A protein surface that mixes exposed hydrocarbon with arginines sets a binder an awkward problem: it has to cover the greasy patches without stranding the nearby charges away from water. The largely helical site considered here, on the bacterial small ribosomal subunit protein uS15, is such a surface. The binder was a nanobody, and each variant carried one edit to the current lead, the best design up to that point. All structures were computed rather than measured, as was every verdict on whether an edit helped, hurt or made no difference.

Target sequence: MITKEEKQELVDRFGNGPDDTGTPEVQIAIFTKRIQRLTEHLKEHPNDNSTRHGLLDLVGKRRRLLNYLEDNEIERYRSIRDELELRK

Starting nanobody: QWQLVESGGGLVQAGGSLRLSCTASGFTSRIYAMGWYRQTAGNEREWVAFILKLGAIVYADSVKGRFTISRDNAKNTVYLQMNSLKPEDTAVYYCAALINTKWLDIHWGQGTPVTVSS

Residues are numbered sequentially along each chain, without an antibody numbering scheme.

## Variant 1: D105L

The D105L edit in the binder's CDR3 loop scored below the starting design. Asp105 had formed a salt bridge with the target's Arg63, and the leucine variant could not be placed confidently. Losing the negative charge opposite that arginine was the likely cost.

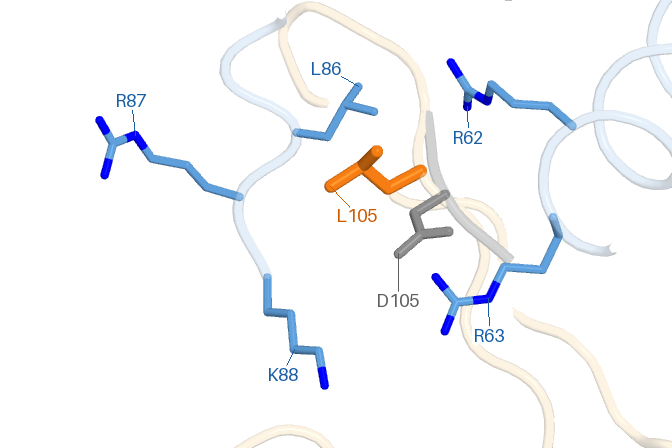
D105L, with the old side chain in gray, the new one in orange, and target residues including Arg62, Arg63 and Arg87 in blue. Each close-up shows one of several predicted models, with close polar atoms joined by dashes; the text follows the consensus of the predictions, so the two can differ.

## Variant 2: L52I

In CDR2, L52I left predicted binding about the same, and the edit was not kept. Leucine and isoleucine both lay against the target's Arg52, so moving a methyl branch apparently offered nothing new.

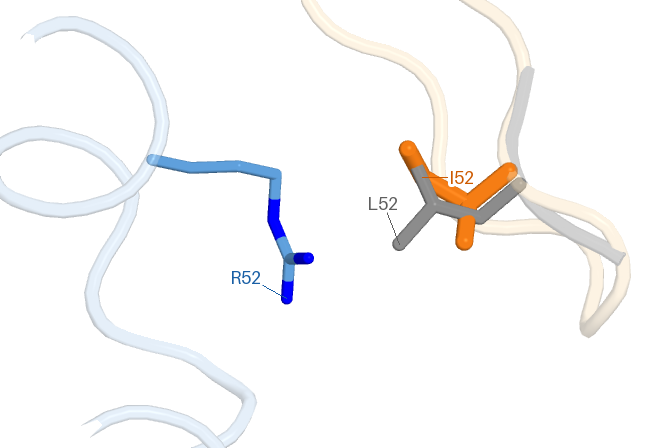
L52I beside the target's Arg52.

## Variant 3: F50H

With F50H, also in CDR2, the nanobody was predicted to bind worse. Phe50 had rested on the target's Leu56, whereas histidine gave no reliable pose. A smaller, more polar ring is probably a poorer partner for leucine.

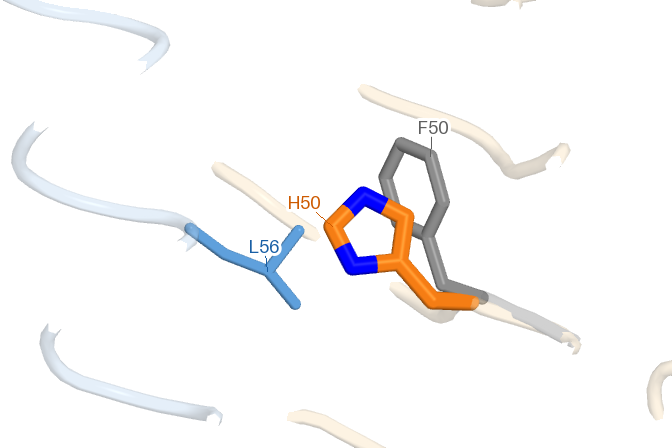
F50H near the target's Leu56, with the variant laid onto the earlier design's pose.

## Variant 4: K102Y

The CDR3 edit K102Y scored level with the starting design and was set aside. Lys102 had only grazed the target's Gln36. Tyrosine reached the target's Arg87 and Lys88 and hydrogen-bonded to the Arg87 backbone, but these added contacts brought no clear benefit.

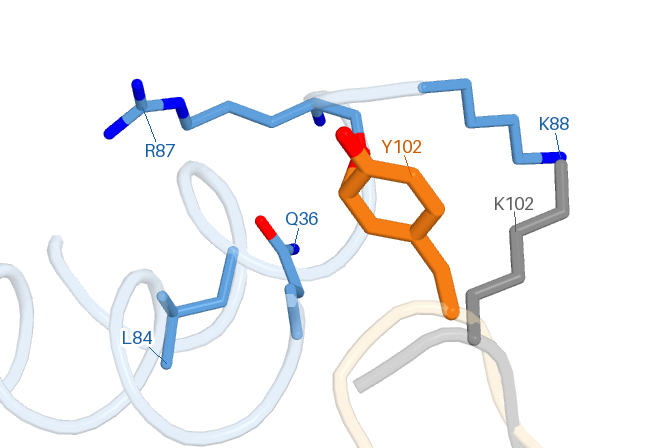
K102Y with target residues Gln36, Leu84, Arg87 and Lys88.

## Variant 5: W103D

W103D, at the next CDR3 position, was predicted to bind worse. Trp103 had packed against the target's Arg62 and Leu66 while its backbone hydrogen-bonded to Arg62. Aspartate yielded no dependable model, suggesting that a negative charge near arginine could not replace the broad ring.

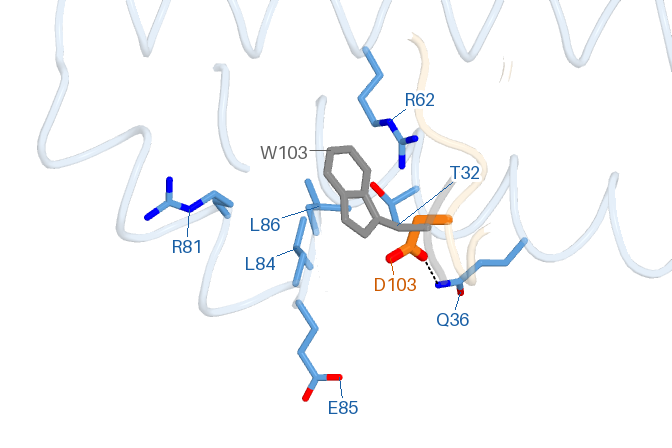
W103D among target residues including Arg62, Arg81 and Leu84.

## Variant 6: L98I

L98I in CDR3 scored above the starting design and became the current lead. Leu98 had scarcely reached the target's Leu56, while Ile98 settled against the target's Val59. Branching closer to the backbone seems to have put hydrocarbon where this patch could use it.

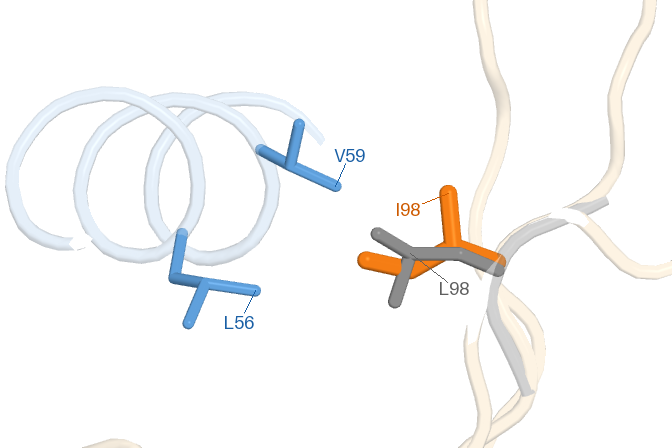
L98I with the target's Leu56 and Val59.

## Variant 7: W103D

Repeated with Ile98 in place, W103D scored below the current lead. Here the tryptophan had touched the target's Arg81 and Leu84 as well as Arg62 and Leu66. Aspartate again left the pose uncertain, plausibly because so much packing surface was removed.

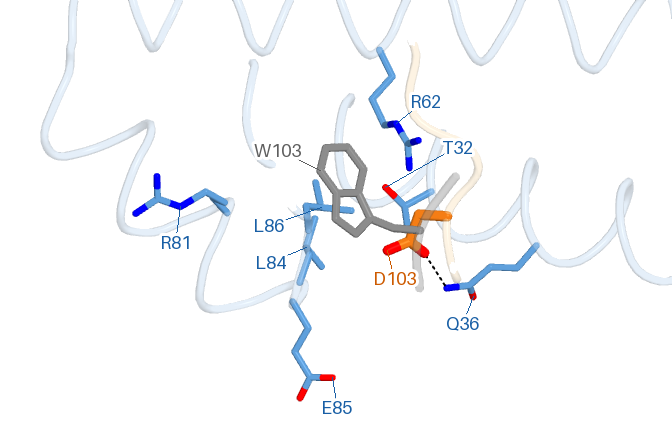
W103D shown with target residues including Arg62, Arg81, Leu84 and Glu85.

## Variant 8: F50W

The CDR2 variant F50W was predicted to bind far worse than the current lead. Phenylalanine had covered the target's Leu56, and no convincing complex emerged with tryptophan. Being aromatic was not enough, perhaps because the space could not take a double ring.

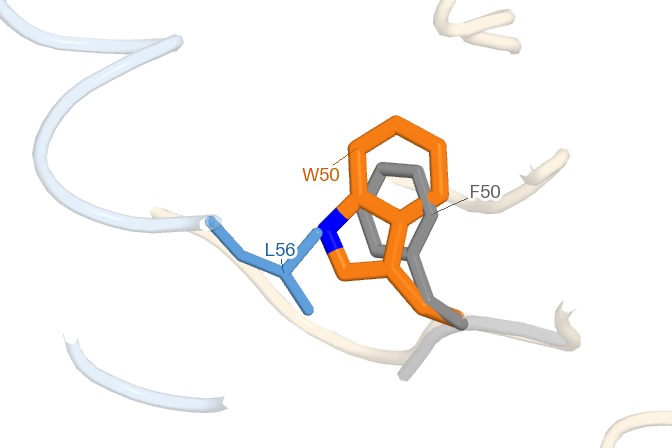
F50W next to the target's Leu56.

## Variant 9: V58Y

V58Y, further along CDR2, scored below the current lead. Val58 had contacted the target's Asn49, Arg52 and His53; tyrosine kept the first two and hydrogen-bonded to Arg52, but lost His53. Elsewhere, the binder's Tyr32 gained a hydrogen bond to Arg52, and its Trp103 traded the target's Leu66 for Leu86. The new bonds may not have repaid the altered packing.

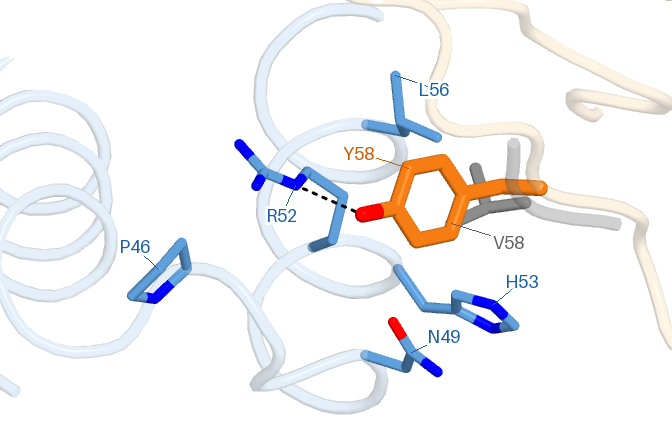
V58Y with target residues including Asn49, Arg52 and His53.

## Variant 10: W103H

W103H in CDR3 was predicted to bind worse. Tryptophan had spanned the target's Arg62, Leu66, Arg81 and Leu84, and the histidine variant had no trustworthy placement. Like aspartate, histidine was probably too small and polar for that surface.

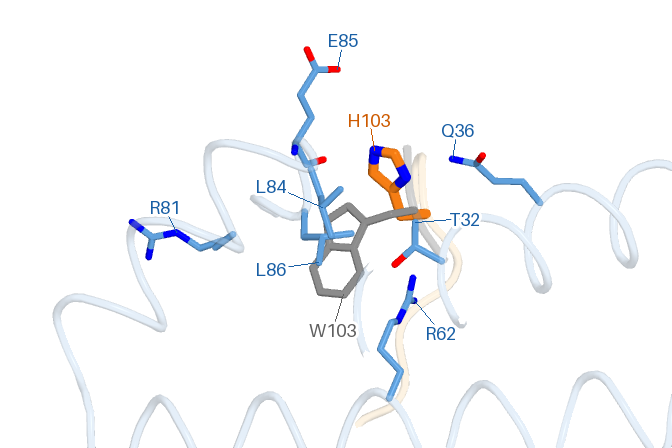
W103H amid target residues including Arg62, Arg81 and Leu84.

## Variant 11: D105R

The CDR3 charge reversal D105R scored far below the current lead. It removed the aspartate that had paired with the target's Arg63, and the resulting pose was unreliable. Repulsion between the arginines would be a natural explanation, on top of the lost salt bridge.

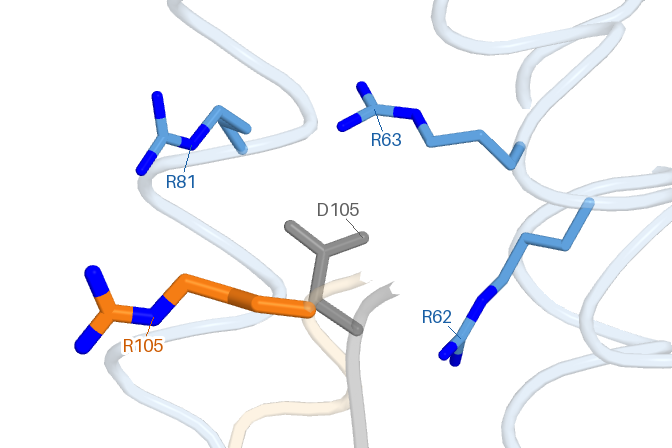
D105R overlaid on the earlier design's pose, with the target's Arg62, Arg63 and Arg81.

## Variant 12: I106G

With I106G in CDR3, predicted binding was worse. Ile106 had leaned on the target's Val59 and Arg63, but glycine made no lasting contact. Removing the side chain likely left a gap and may also have loosened the loop.

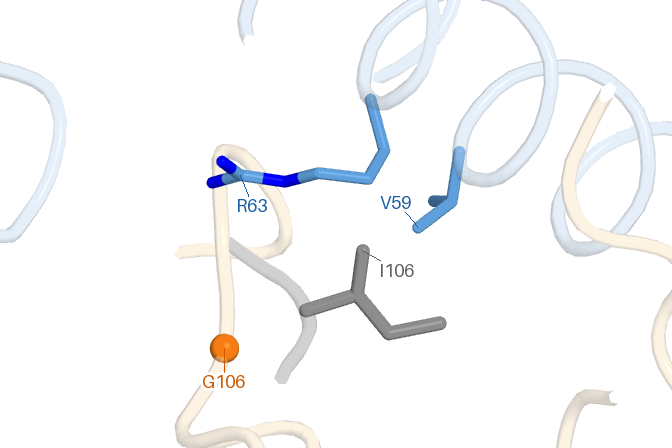
I106G beside the target's Val59 and Arg63.

## Variant 13: F50K

F50K in CDR2 scored far below the current lead. The ring that had met the target's Leu56 became a flexible, charged chain, and no clear binding arrangement was found. Burying a charge against leucine is expected to be costly.

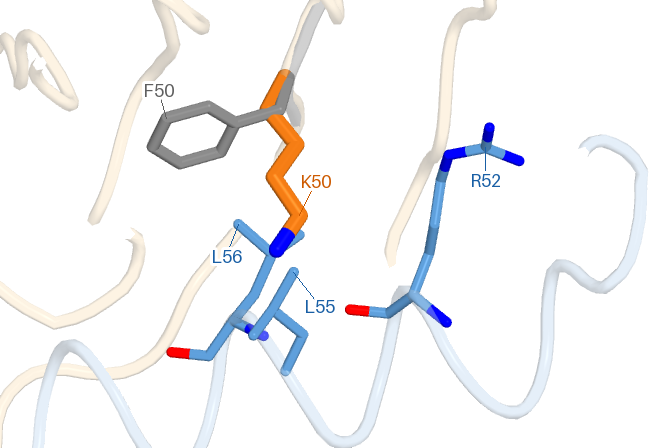
F50K placed on the earlier design's pose, with the target's Arg52, Leu55 and Leu56.

## Variant 14: L104I

The CDR3 variant L104I was predicted to bind worse. Leu104 had nestled against the target's Ile35 and Leu55, with a backbone hydrogen bond to Arg62. Its isomer could not be positioned with confidence, which hints that shape mattered here as well as hydrophobicity.

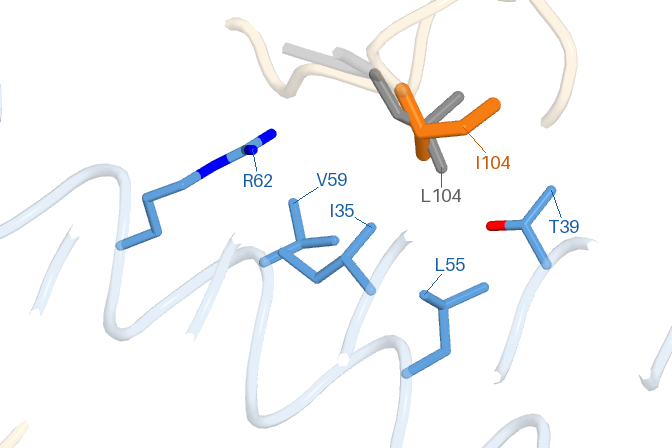
L104I with target residues including Ile35, Leu55 and Arg62.

## Variant 15: L104Q

At the same position, L104Q scored far below the current lead. The model gave no firm pose, but an amide facing the target's Ile35 and Leu55 would presumably give up water without finding hydrogen-bond partners in those side chains.

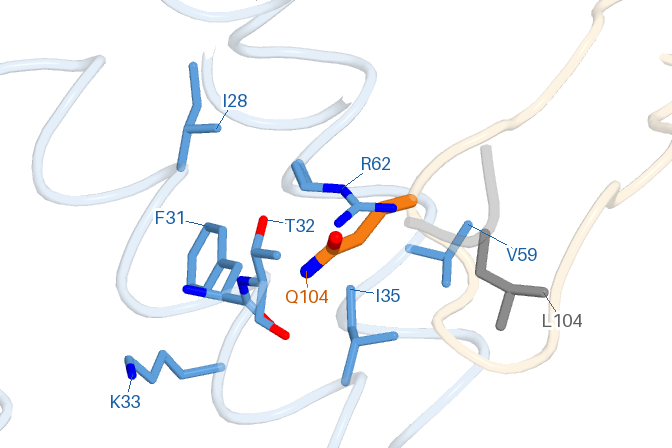
L104Q superimposed on the earlier design's pose, near target residues including Ile35, Val59 and Arg62.

## Variant 16: L104Y

L104Y was predicted to bind worse than the current lead. Its contacts could not be established. A long, flat ring with a hydroxyl tip may have fitted poorly where leucine had met the target's Ile35 and Leu55.

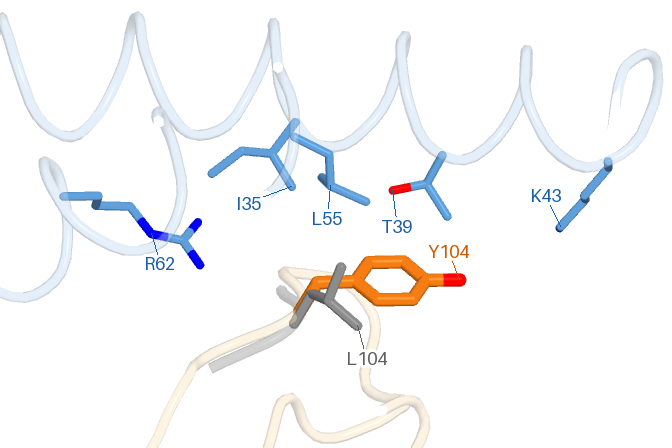
L104Y among target residues including Ile35, Thr39 and Leu55.

## Variant 17: I106W

I106W in CDR3 scored below the current lead. Tryptophan kept the target's Val59 but exchanged Arg63 for Leu56, and the nanobody shifted. Despite some new framework contacts, the binder's Trp103 lost its hold on the target's Arg62 and Leu66, and the binder's Arg45 came close to the like-charged Arg63. The extra bulk seems to have displaced useful interactions.

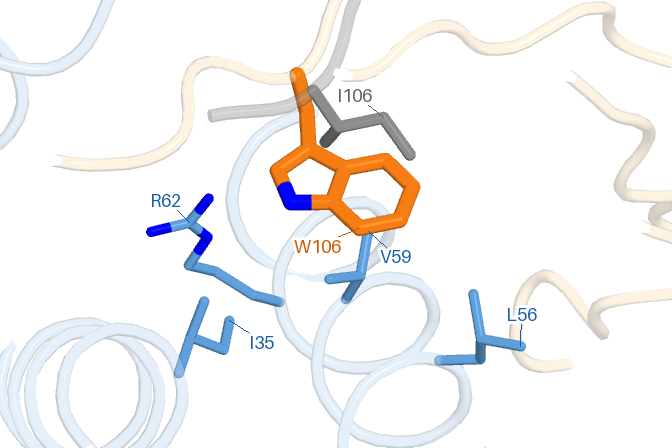
I106W with the target's Ile35, Leu56, Val59 and Arg62, the old binder laid onto the new pose.

## Variant 18: I106L

I106L was predicted to bind better, and it joined L98I in the current lead. Leucine preserved the packing against the target's Val59 and Arg63. Its backbone also hydrogen-bonded to Arg63, a contact seen in the starting design but missing from the preceding lead. The different branching may have seated the loop more comfortably.

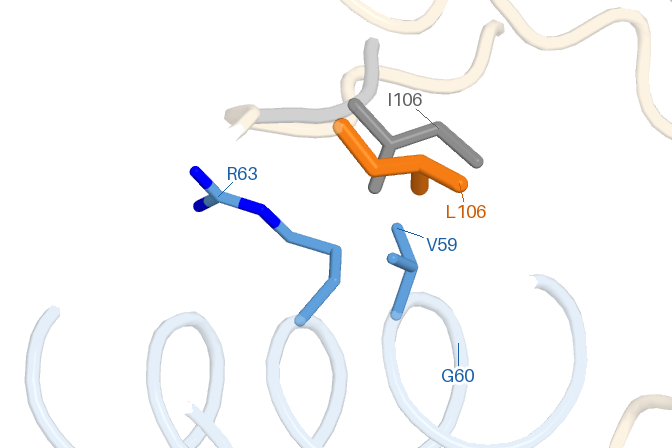
I106L with the target's Val59, Gly60 and Arg63.

## Variant 19: L52F

The CDR2 edit L52F scored above the current lead and was kept. Leucine had touched only the target's Arg52, while phenylalanine also reached Leu56. The binder's Ala56 and Val58 gained contacts with the target's Arg52 and Asn49 respectively, although framework Glu44 lost its salt bridge to the target's Arg64. Wider packing plausibly outweighed that loss.

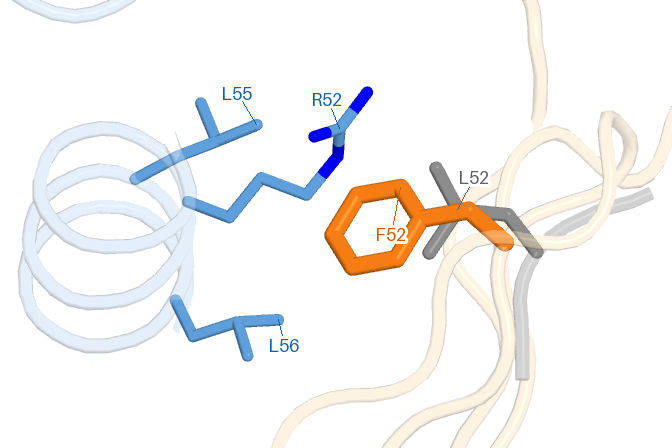
L52F beside the target's Arg52, Leu55 and Leu56.

## What the predictions favored

The best design overall combined L52F, L98I and I106L. It was predicted to bind far better than the start, with moderate confidence in the modelled interface.

Final nanobody: QWQLVESGGGLVQAGGSLRLSCTASGFTSRIYAMGWYRQTAGNEREWVAFIFKLGAIVYADSVKGRFTISRDNAKNTVYLQMNSLKPEDTAVYYCAAIINTKWLDLHWGQGTPVTVSS

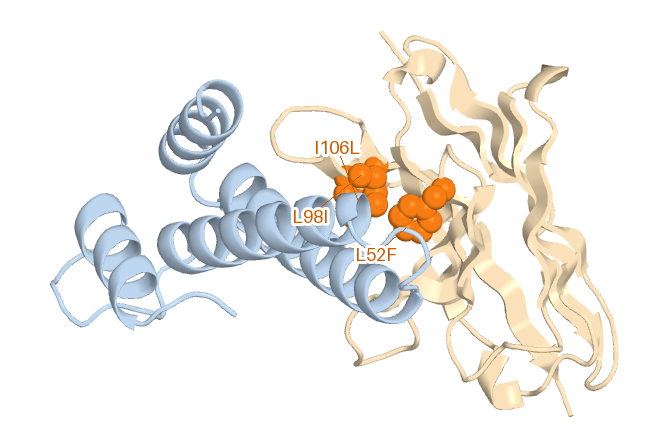
The whole final complex, with the target in pale blue, the binder in pale orange and the side chains changed from the start as orange spheres.

The predictions favored closely fitted hydrophobic side chains around the target's Leu56 and Val59. In the binder's CDR2, that meant phenylalanine at 50 and 52, and valine over tyrosine at 58. In CDR3, it meant isoleucine at 98 and leucine at 106 against Val59, plus leucine at 104, which in the final model met the target's Ile35 and Thr39. Leucine and isoleucine were not interchangeable at these three CDR3 positions.

The target's arginines served as both packing surfaces and polar partners. The preferred binder laid Trp103 across Arg62 and nearby leucines, paired Asp105 with Arg63, and offered CDR3 backbone hydrogen bonds to both arginines. Its framework residues Tyr37, Trp47 and Trp108 also lined the interface, though no edit tested them.

The things to avoid in the binder, by these predictions, were polar or oversized side chains at 50 and 104, small polar ones at 103, either glycine or a bulky ring at 106, and loss or reversal of the negative charge at 105.